A lone cysteine at the end of a helix marks the binding site on SdhE, an FAD assembly factor from Alphaproteobacteria. The site also takes in a nonpolar patch, a neighbouring arginine and glutamate, and part of the C-terminal tail.

Target sequence: MEPAMTADDLDTRRRAIKIRAWRRGMREMDILIGGFVDARLDNLTAAEIADLERLLDVEDQKAFSWLCGTMAPEAGYDTPLFRQIKQFHSHSGPVNV

Starting minibinder, 82 residues: MTAEEILEKMGPAKQYGHVVLILLRMWAKKLERMKKDGRVSKEEVERERREQERIKRWVLSQFRAYLRKNGKEKYFDLLLNA

Structure prediction before any mutation:
Amino acid sequence: MEPAMTADDLDTRRRAIKIRAWRRGMREMDILIGGFVDARLDNLTAAEIADLERLLDVEDQKAFSWLCGTMAPEAGYDTPLFRQIKQFHSHSGPVNV
Amino acid sequence: MTAEEILEKMGPAKQYGHVVLILLRMWAKKLERMKKDGRVSKEEVERERREQERIKRWVLSQFRAYLRKNGKEKYFDLLLNA
């Protein structure tokens, strides 16, 4: 369980997430994660932010396989946050800036 | 058939199909934005276009192979032309 964070700490983490989401080693992941982050990051809870940080630590090819559904996510990564990312892309929502 | 109807026919590959369509749409939108941005040179736009083409070829090849493994290859061209 992620402990409660101060508002300043959470803002710092959001800024880092924005950078990490768009600077993947895999161009597919830039779009999938970065697009979600641009649209939803400011509305994520502290718990969801923690889950997102953990997801960002996963190897891009593995995370891509999970998002595509070609492999099941490892235990602990099939979270409400992860399902939000999948649903975001299933509805083809605008993700451009 | 609509893209959504085609995706429903893909069974286990439906989620992958959604990901592929989103990637194609977002890459096209990125390129269009770069073309309209006065701070982005024509050389940068062309470099992005070439990189996108290389990655799209790989993504579509992998997706087609996955469809084939699941007996759904017939929906590949249908989805891309929807």

Every structure and outcome here came from computation, and no experiment supports the rankings.

In the starting model, the binder's second helix laid Val19, Leu23, Met26 and Trp27 across the patch formed by target Ile31, Leu32, Phe64 and Cys68. Its third helix ran past target Arg27 and Glu28, with binder Glu48 and Glu51 forming salt bridges to the arginine. Each round made one change to the incumbent, the best design up to that point.

## Round 1: position 16

Y16F was computed to be favorable, and the variant became the incumbent. On the second helix, binder Tyr16 had rested against target Cys68 and Thr70, with a hydrogen bond between its backbone and that of Cys68. Phenylalanine kept all of this, so the hydroxyl appeared dispensable. Elsewhere, binder Trp58 came into contact with target Phe64 as binder Leu23 lost it. A less polar ring may have suited this spot better, though the unchanged contacts at position 16 did not themselves explain the gain.

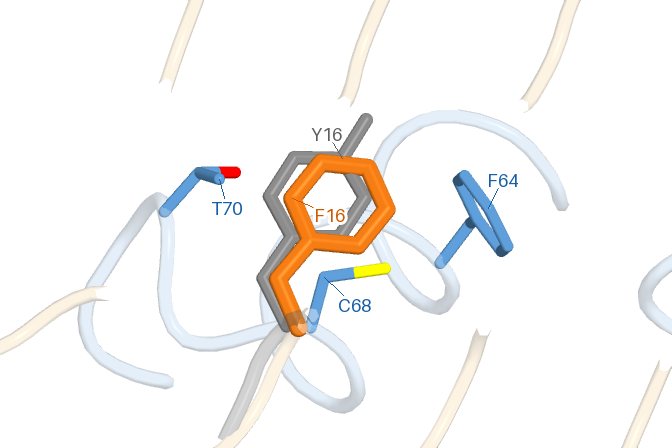
Y16F, with the old side chain in gray, the new one in orange, and target Phe64, Cys68 and Thr70 in blue. The close-ups each come from a single predicted structure, whose polar contacts are dashed; some don't hold up in repeat predictions, and the text doesn't count them.

## Round 2: position 16

F16N was predicted to be severely damaging, and Phe16 stayed. In the incumbent the ring lay against target Phe64, Cys68 and Thr70, whereas the asparagine variant could not be placed reliably on the target at all. Asparagine could in principle make the same backbone hydrogen bond, so the likelier problem was a short, polar side chain where a larger one had covered nonpolar surface.

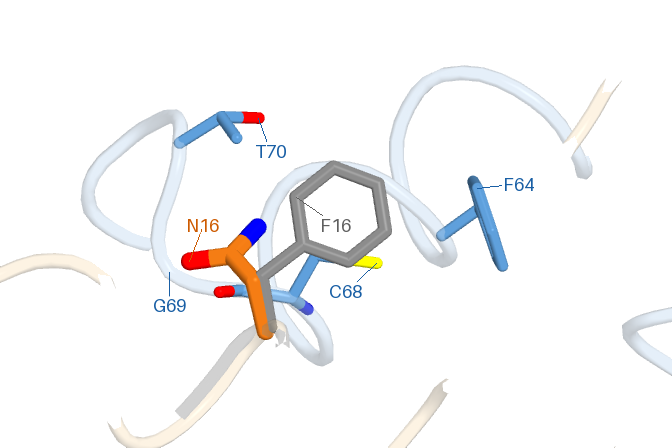
F16N laid onto the earlier design's pose, beside target Phe64, Cys68, Gly69 and Thr70.

## Round 3: position 55

Predicted affinity increased with I55S, which was carried forward. Binder Ile55, on the third helix, had pressed against target Arg27 and Glu28, and serine hardly reached either. Less contact was therefore no handicap here. One reading is that a bulky hydrocarbon made a poor neighbour for these charged residues, and that serine left them more room and better access to water.

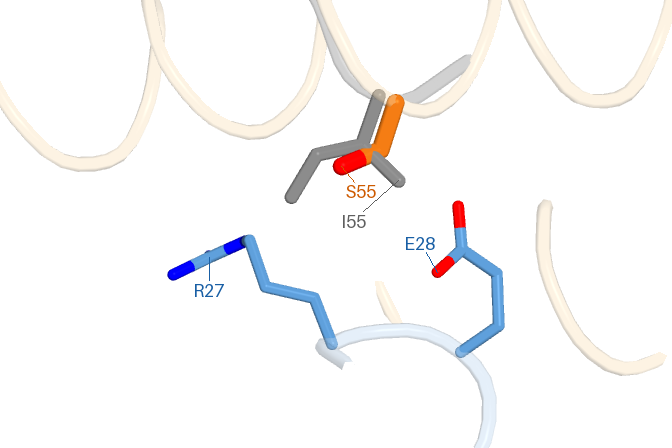
I55S next to target Arg27 and Glu28.

## Round 4: position 22

I22F was far superior by the score and joined the incumbent. On the second helix, binder Ile22 had leaned only on target His89. Phenylalanine kept that contact and also reached Ile31, Leu32, Phe88 and Val95, spanning the target's nonpolar patch and its C-terminal segment. The ring probably filled a hollow that the shorter, branched isoleucine could not.

There were adjustments nearby as well. Binder His18 regained a hydrogen bond to the backbone of target Ser90, while binder Gln15 lost one to the backbone of target Trp66, along with its contact with Leu67.

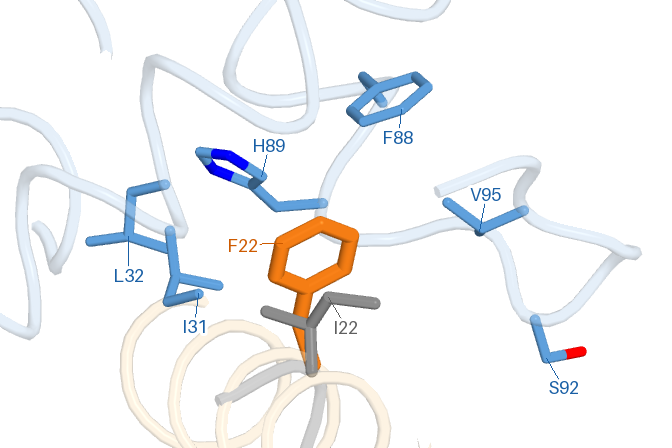
I22F among target Ile31, Leu32, Phe88, His89, Ser92 and Val95.

## Round 5: position 25

R25I left predicted affinity about where it was, so the incumbent stood. Binder Arg25, on the second helix, had only grazed target His91. Isoleucine settled against target Pro94, as did the neighbouring binder Met26. Proline is a reasonable partner for a nonpolar side chain, but this contact with the tail was perhaps too peripheral to matter.

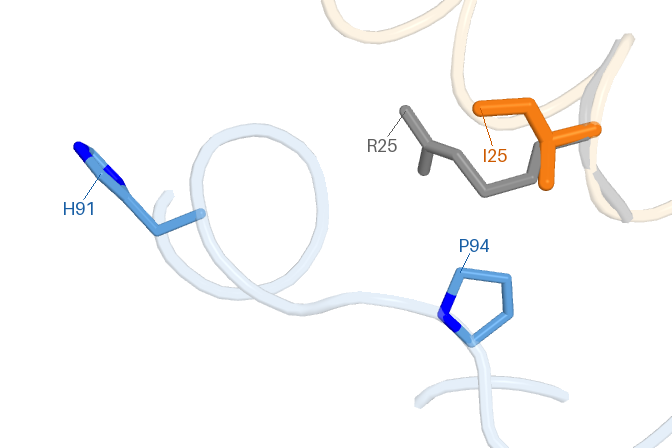
R25I with target His91 and Pro94.

## Round 6: position 29

K29R was predicted to be tolerated, with no gain, and was not kept. Further along the second helix, binder Lys29 had donated a hydrogen bond to the backbone of target Val95. Arginine preserved the charge but merely brushed Pro94, Val95 and Asn96, which suggested that little depended on that bond.

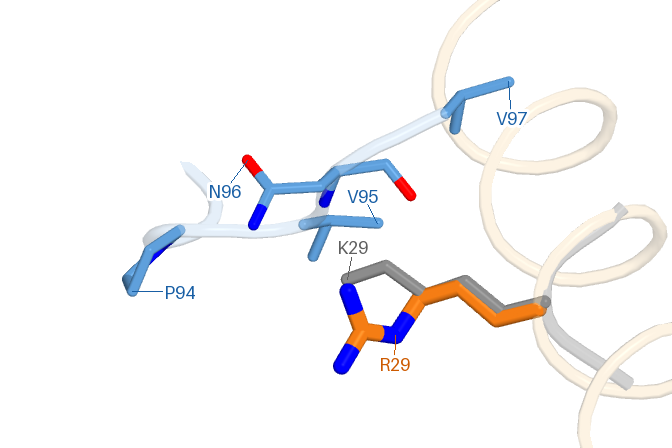
K29R alongside target Pro94, Val95, Asn96 and Val97.

## Round 7: position 26

By the score, M26H was level with the incumbent, and methionine remained. Binder Met26 had reached from the second helix to target Ile31, Val95 and Val97. Histidine held on to Ile31 and exchanged the valines for target Trp22, while binder Glu51 lost contact with target Arg27. The new packing may have roughly offset what was given up.

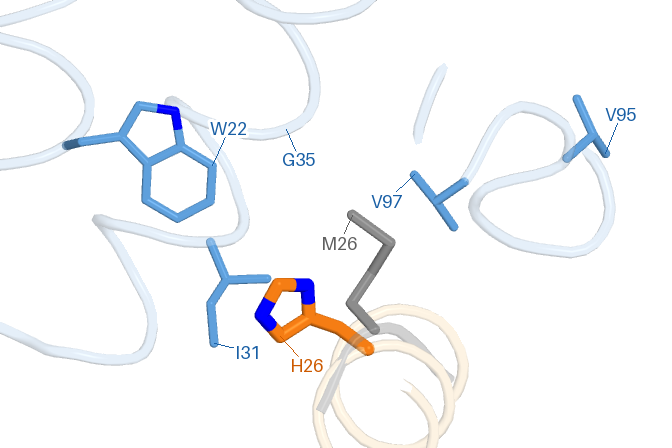
M26H with target Trp22, Ile31, Gly35, Val95 and Val97.

## Round 8: position 51

E51Q was expected neither to help nor to hurt, and was set aside. In the incumbent, Glu51 on the binder's third helix lay against target Arg27 without the salt bridge of the starting model. Glutamine kept the contact and added a hydrogen bond, and binder Arg25 gained one to target Ser92. A negative charge seemed unnecessary here, possibly because binder Glu48 already paired with the target arginine.

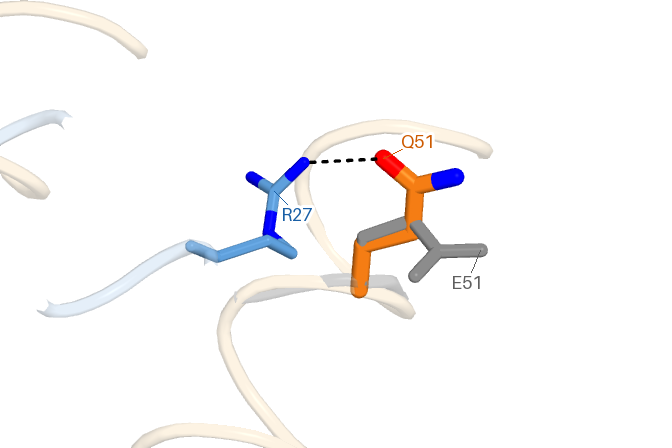
E51Q beside target Arg27.

## Round 9: position 16

F16M was computed to be neutral, leaving Phe16 in place. Methionine preserved the backbone hydrogen bond and the packing with target Cys68, but not the ring's contacts with Phe64 and Thr70. Set beside the asparagine result, this suggested that the position needed a sizeable nonpolar side chain over Cys68, and that it did not have to be aromatic.

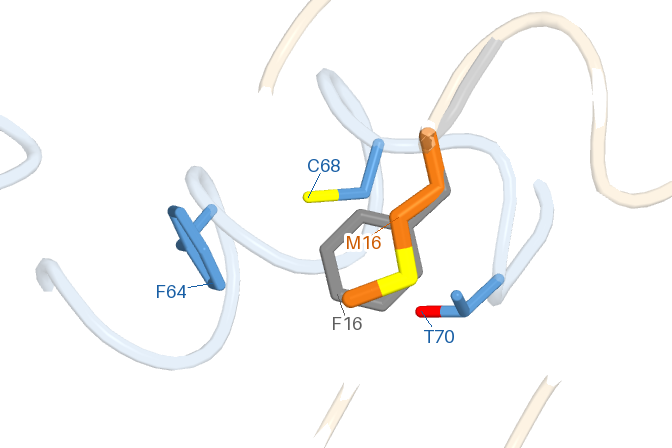
F16M with target Phe64, Cys68 and Thr70.

## Round 10: position 12

Predicted affinity hardly moved with P12Q, and the incumbent was retained. Binder Pro12, in the loop before the second helix, had made only glancing contact with target Gly69, and glutamine found no consistent partner. The position probably lay too far out to influence the interface.

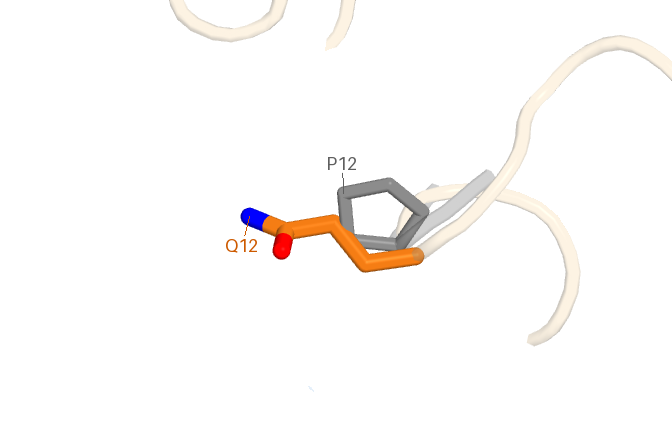
P12Q, with no target residue near enough to be drawn.

## Round 11: position 23

L23R was computed to be strongly unfavorable and was discarded. Binder Leu23 had sat in the middle of the second helix's binding face, against target Glu28, Ile31 and Leu32. With arginine there was no dependable model of the complex, so no new contacts could be read. Although Glu28 might look like a salt-bridge partner, burying a long, charged side chain beside Ile31 and Leu32 probably cost more than any pairing could repay.

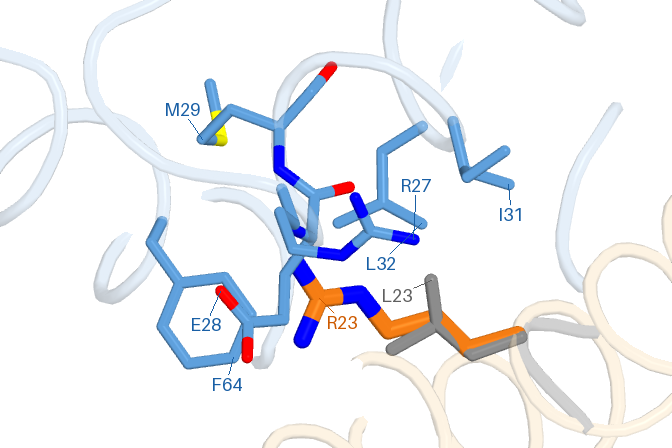
L23R laid onto the earlier design's pose, among target Arg27, Glu28, Met29, Ile31, Leu32 and Phe64.

## Round 12: position 12

P12D was neither superior nor inferior by the score, so proline stayed. Like glutamine, aspartate gave up the faint touch on target Gly69 and made no lasting contact of its own. This binder loop position seemed as indifferent to a negative charge as to a neutral amide.

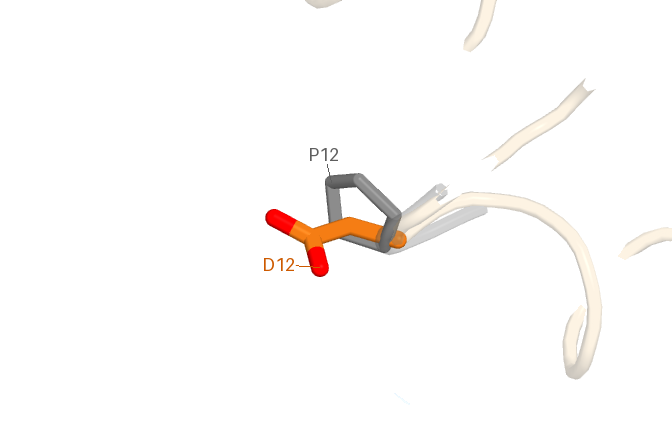
P12D, with no target residue close enough to appear.

## Round 13: position 18

H18N was predicted to be tolerated but no better, and it was not adopted. Binder His18, on the second helix, had lain against target Ser90 and hydrogen-bonded to its backbone. Asparagine stayed against Ser90 and bonded to the backbone of target His91 instead. Binder Gln15 also recovered its bond to the backbone of target Trp66 and touched Leu67 and Gly69. Either polar side chain at position 18 could apparently satisfy this stretch of target backbone.

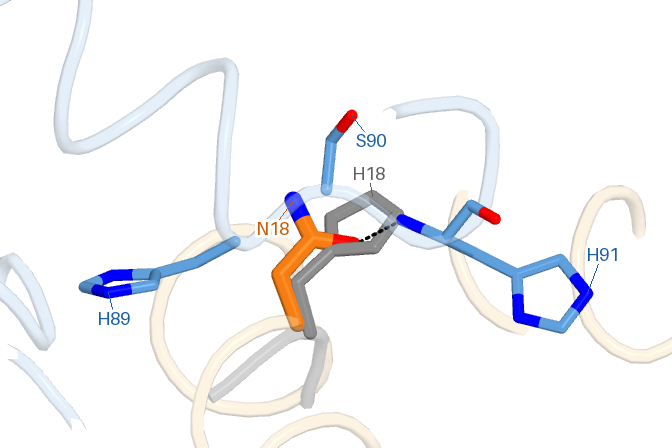
H18N near target His89, Ser90 and His91.

## Round 14: position 66

With Y66R, predicted affinity was essentially unchanged, as was the incumbent. Binder Tyr66, on the third helix, had rested on target Thr70. Arginine did the same and added a hydrogen bond to the backbone of target Gly69. At the rim of an interface such bonds compete with water, which may be why this one brought no advantage.

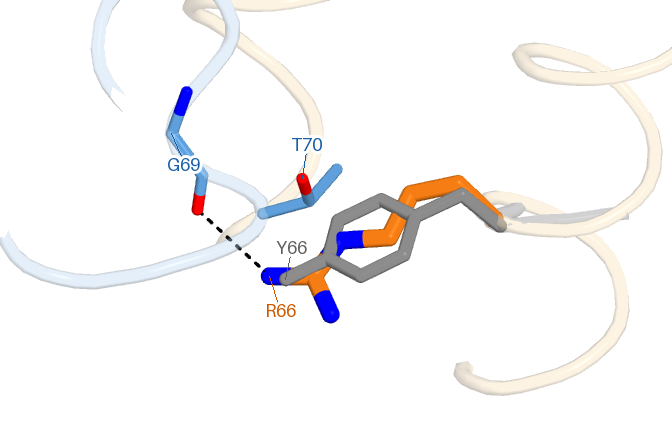
Y66R beside target Gly69 and Thr70.

## Round 15: position 30

K30W was computed to make no real difference and was not carried forward. On the second helix, binder Lys30 had held its positive charge close to target Arg27. Tryptophan removed that potential repulsion and made contact with target Trp22. Both effects looked useful, so the contacts did not account for the flat result.

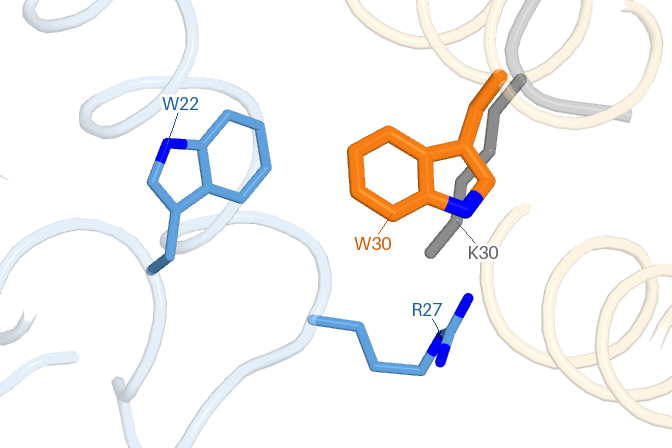
K30W with target Trp22 and Arg27.

## Round 16: position 23

Predicted affinity decreased with L23F, and leucine was kept. Phenylalanine retained the contacts with target Glu28, Ile31 and Leu32 and extended to Phe64. Around target Glu28, however, binder Trp27 lost its packing while binder Ser55 gained a hydrogen bond. The larger ring may have crowded a space that leucine already fitted. Together with the much heavier penalty for arginine, this pointed to limits on both size and polarity.

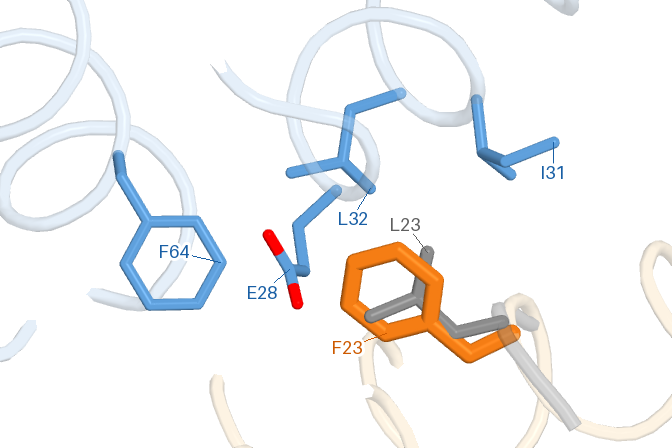
L23F among target Glu28, Ile31, Leu32 and Phe64.

## The best design and what the predictions favored

The last incumbent carried Y16F/I22F/I55S. It was far superior to the starting design by the score, and its interface was predicted with confidence.

Final sequence: MTAEEILEKMGPAKQFGHVVLFLLRMWAKKLERMKKDGRVSKEEVERERREQERSKRWVLSQFRAYLRKNGKEKYFDLLLNA

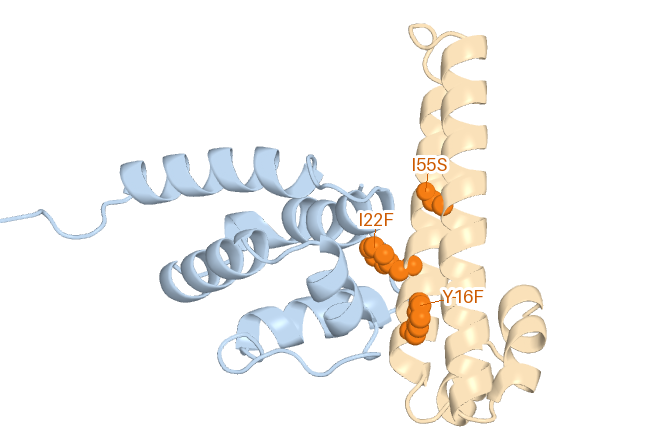
The whole final complex, with the target in pale blue, the binder in pale orange and the Y16F/I22F/I55S side chains as orange spheres.

Against this target, the predictions favored a nonpolar face on the binder's second helix, sized position by position. Position 22 gave the largest gain, with an aromatic ring reaching from target Ile31 and Leu32 to Phe88, His89 and Val95. Next door, position 23 did best with leucine. Position 16 called for a substantial nonpolar side chain, phenylalanine or methionine, over target Cys68, where the two backbones were hydrogen-bonded. On the third helix, small, polar serine was preferred to isoleucine at position 55, facing target Arg27 and Glu28.

Binder Val19, Trp27 and Trp58 added to the modelled core, and Glu48 paired with target Arg27, though none of these was varied. Binder positions 12, 18, 25, 26, 29, 30, 51 and 66 accepted the changes tried without benefit, even where a new hydrogen bond or contact appeared. What the predictions argued against was a short polar residue at position 16, and either a positive charge or a bulky ring at position 23.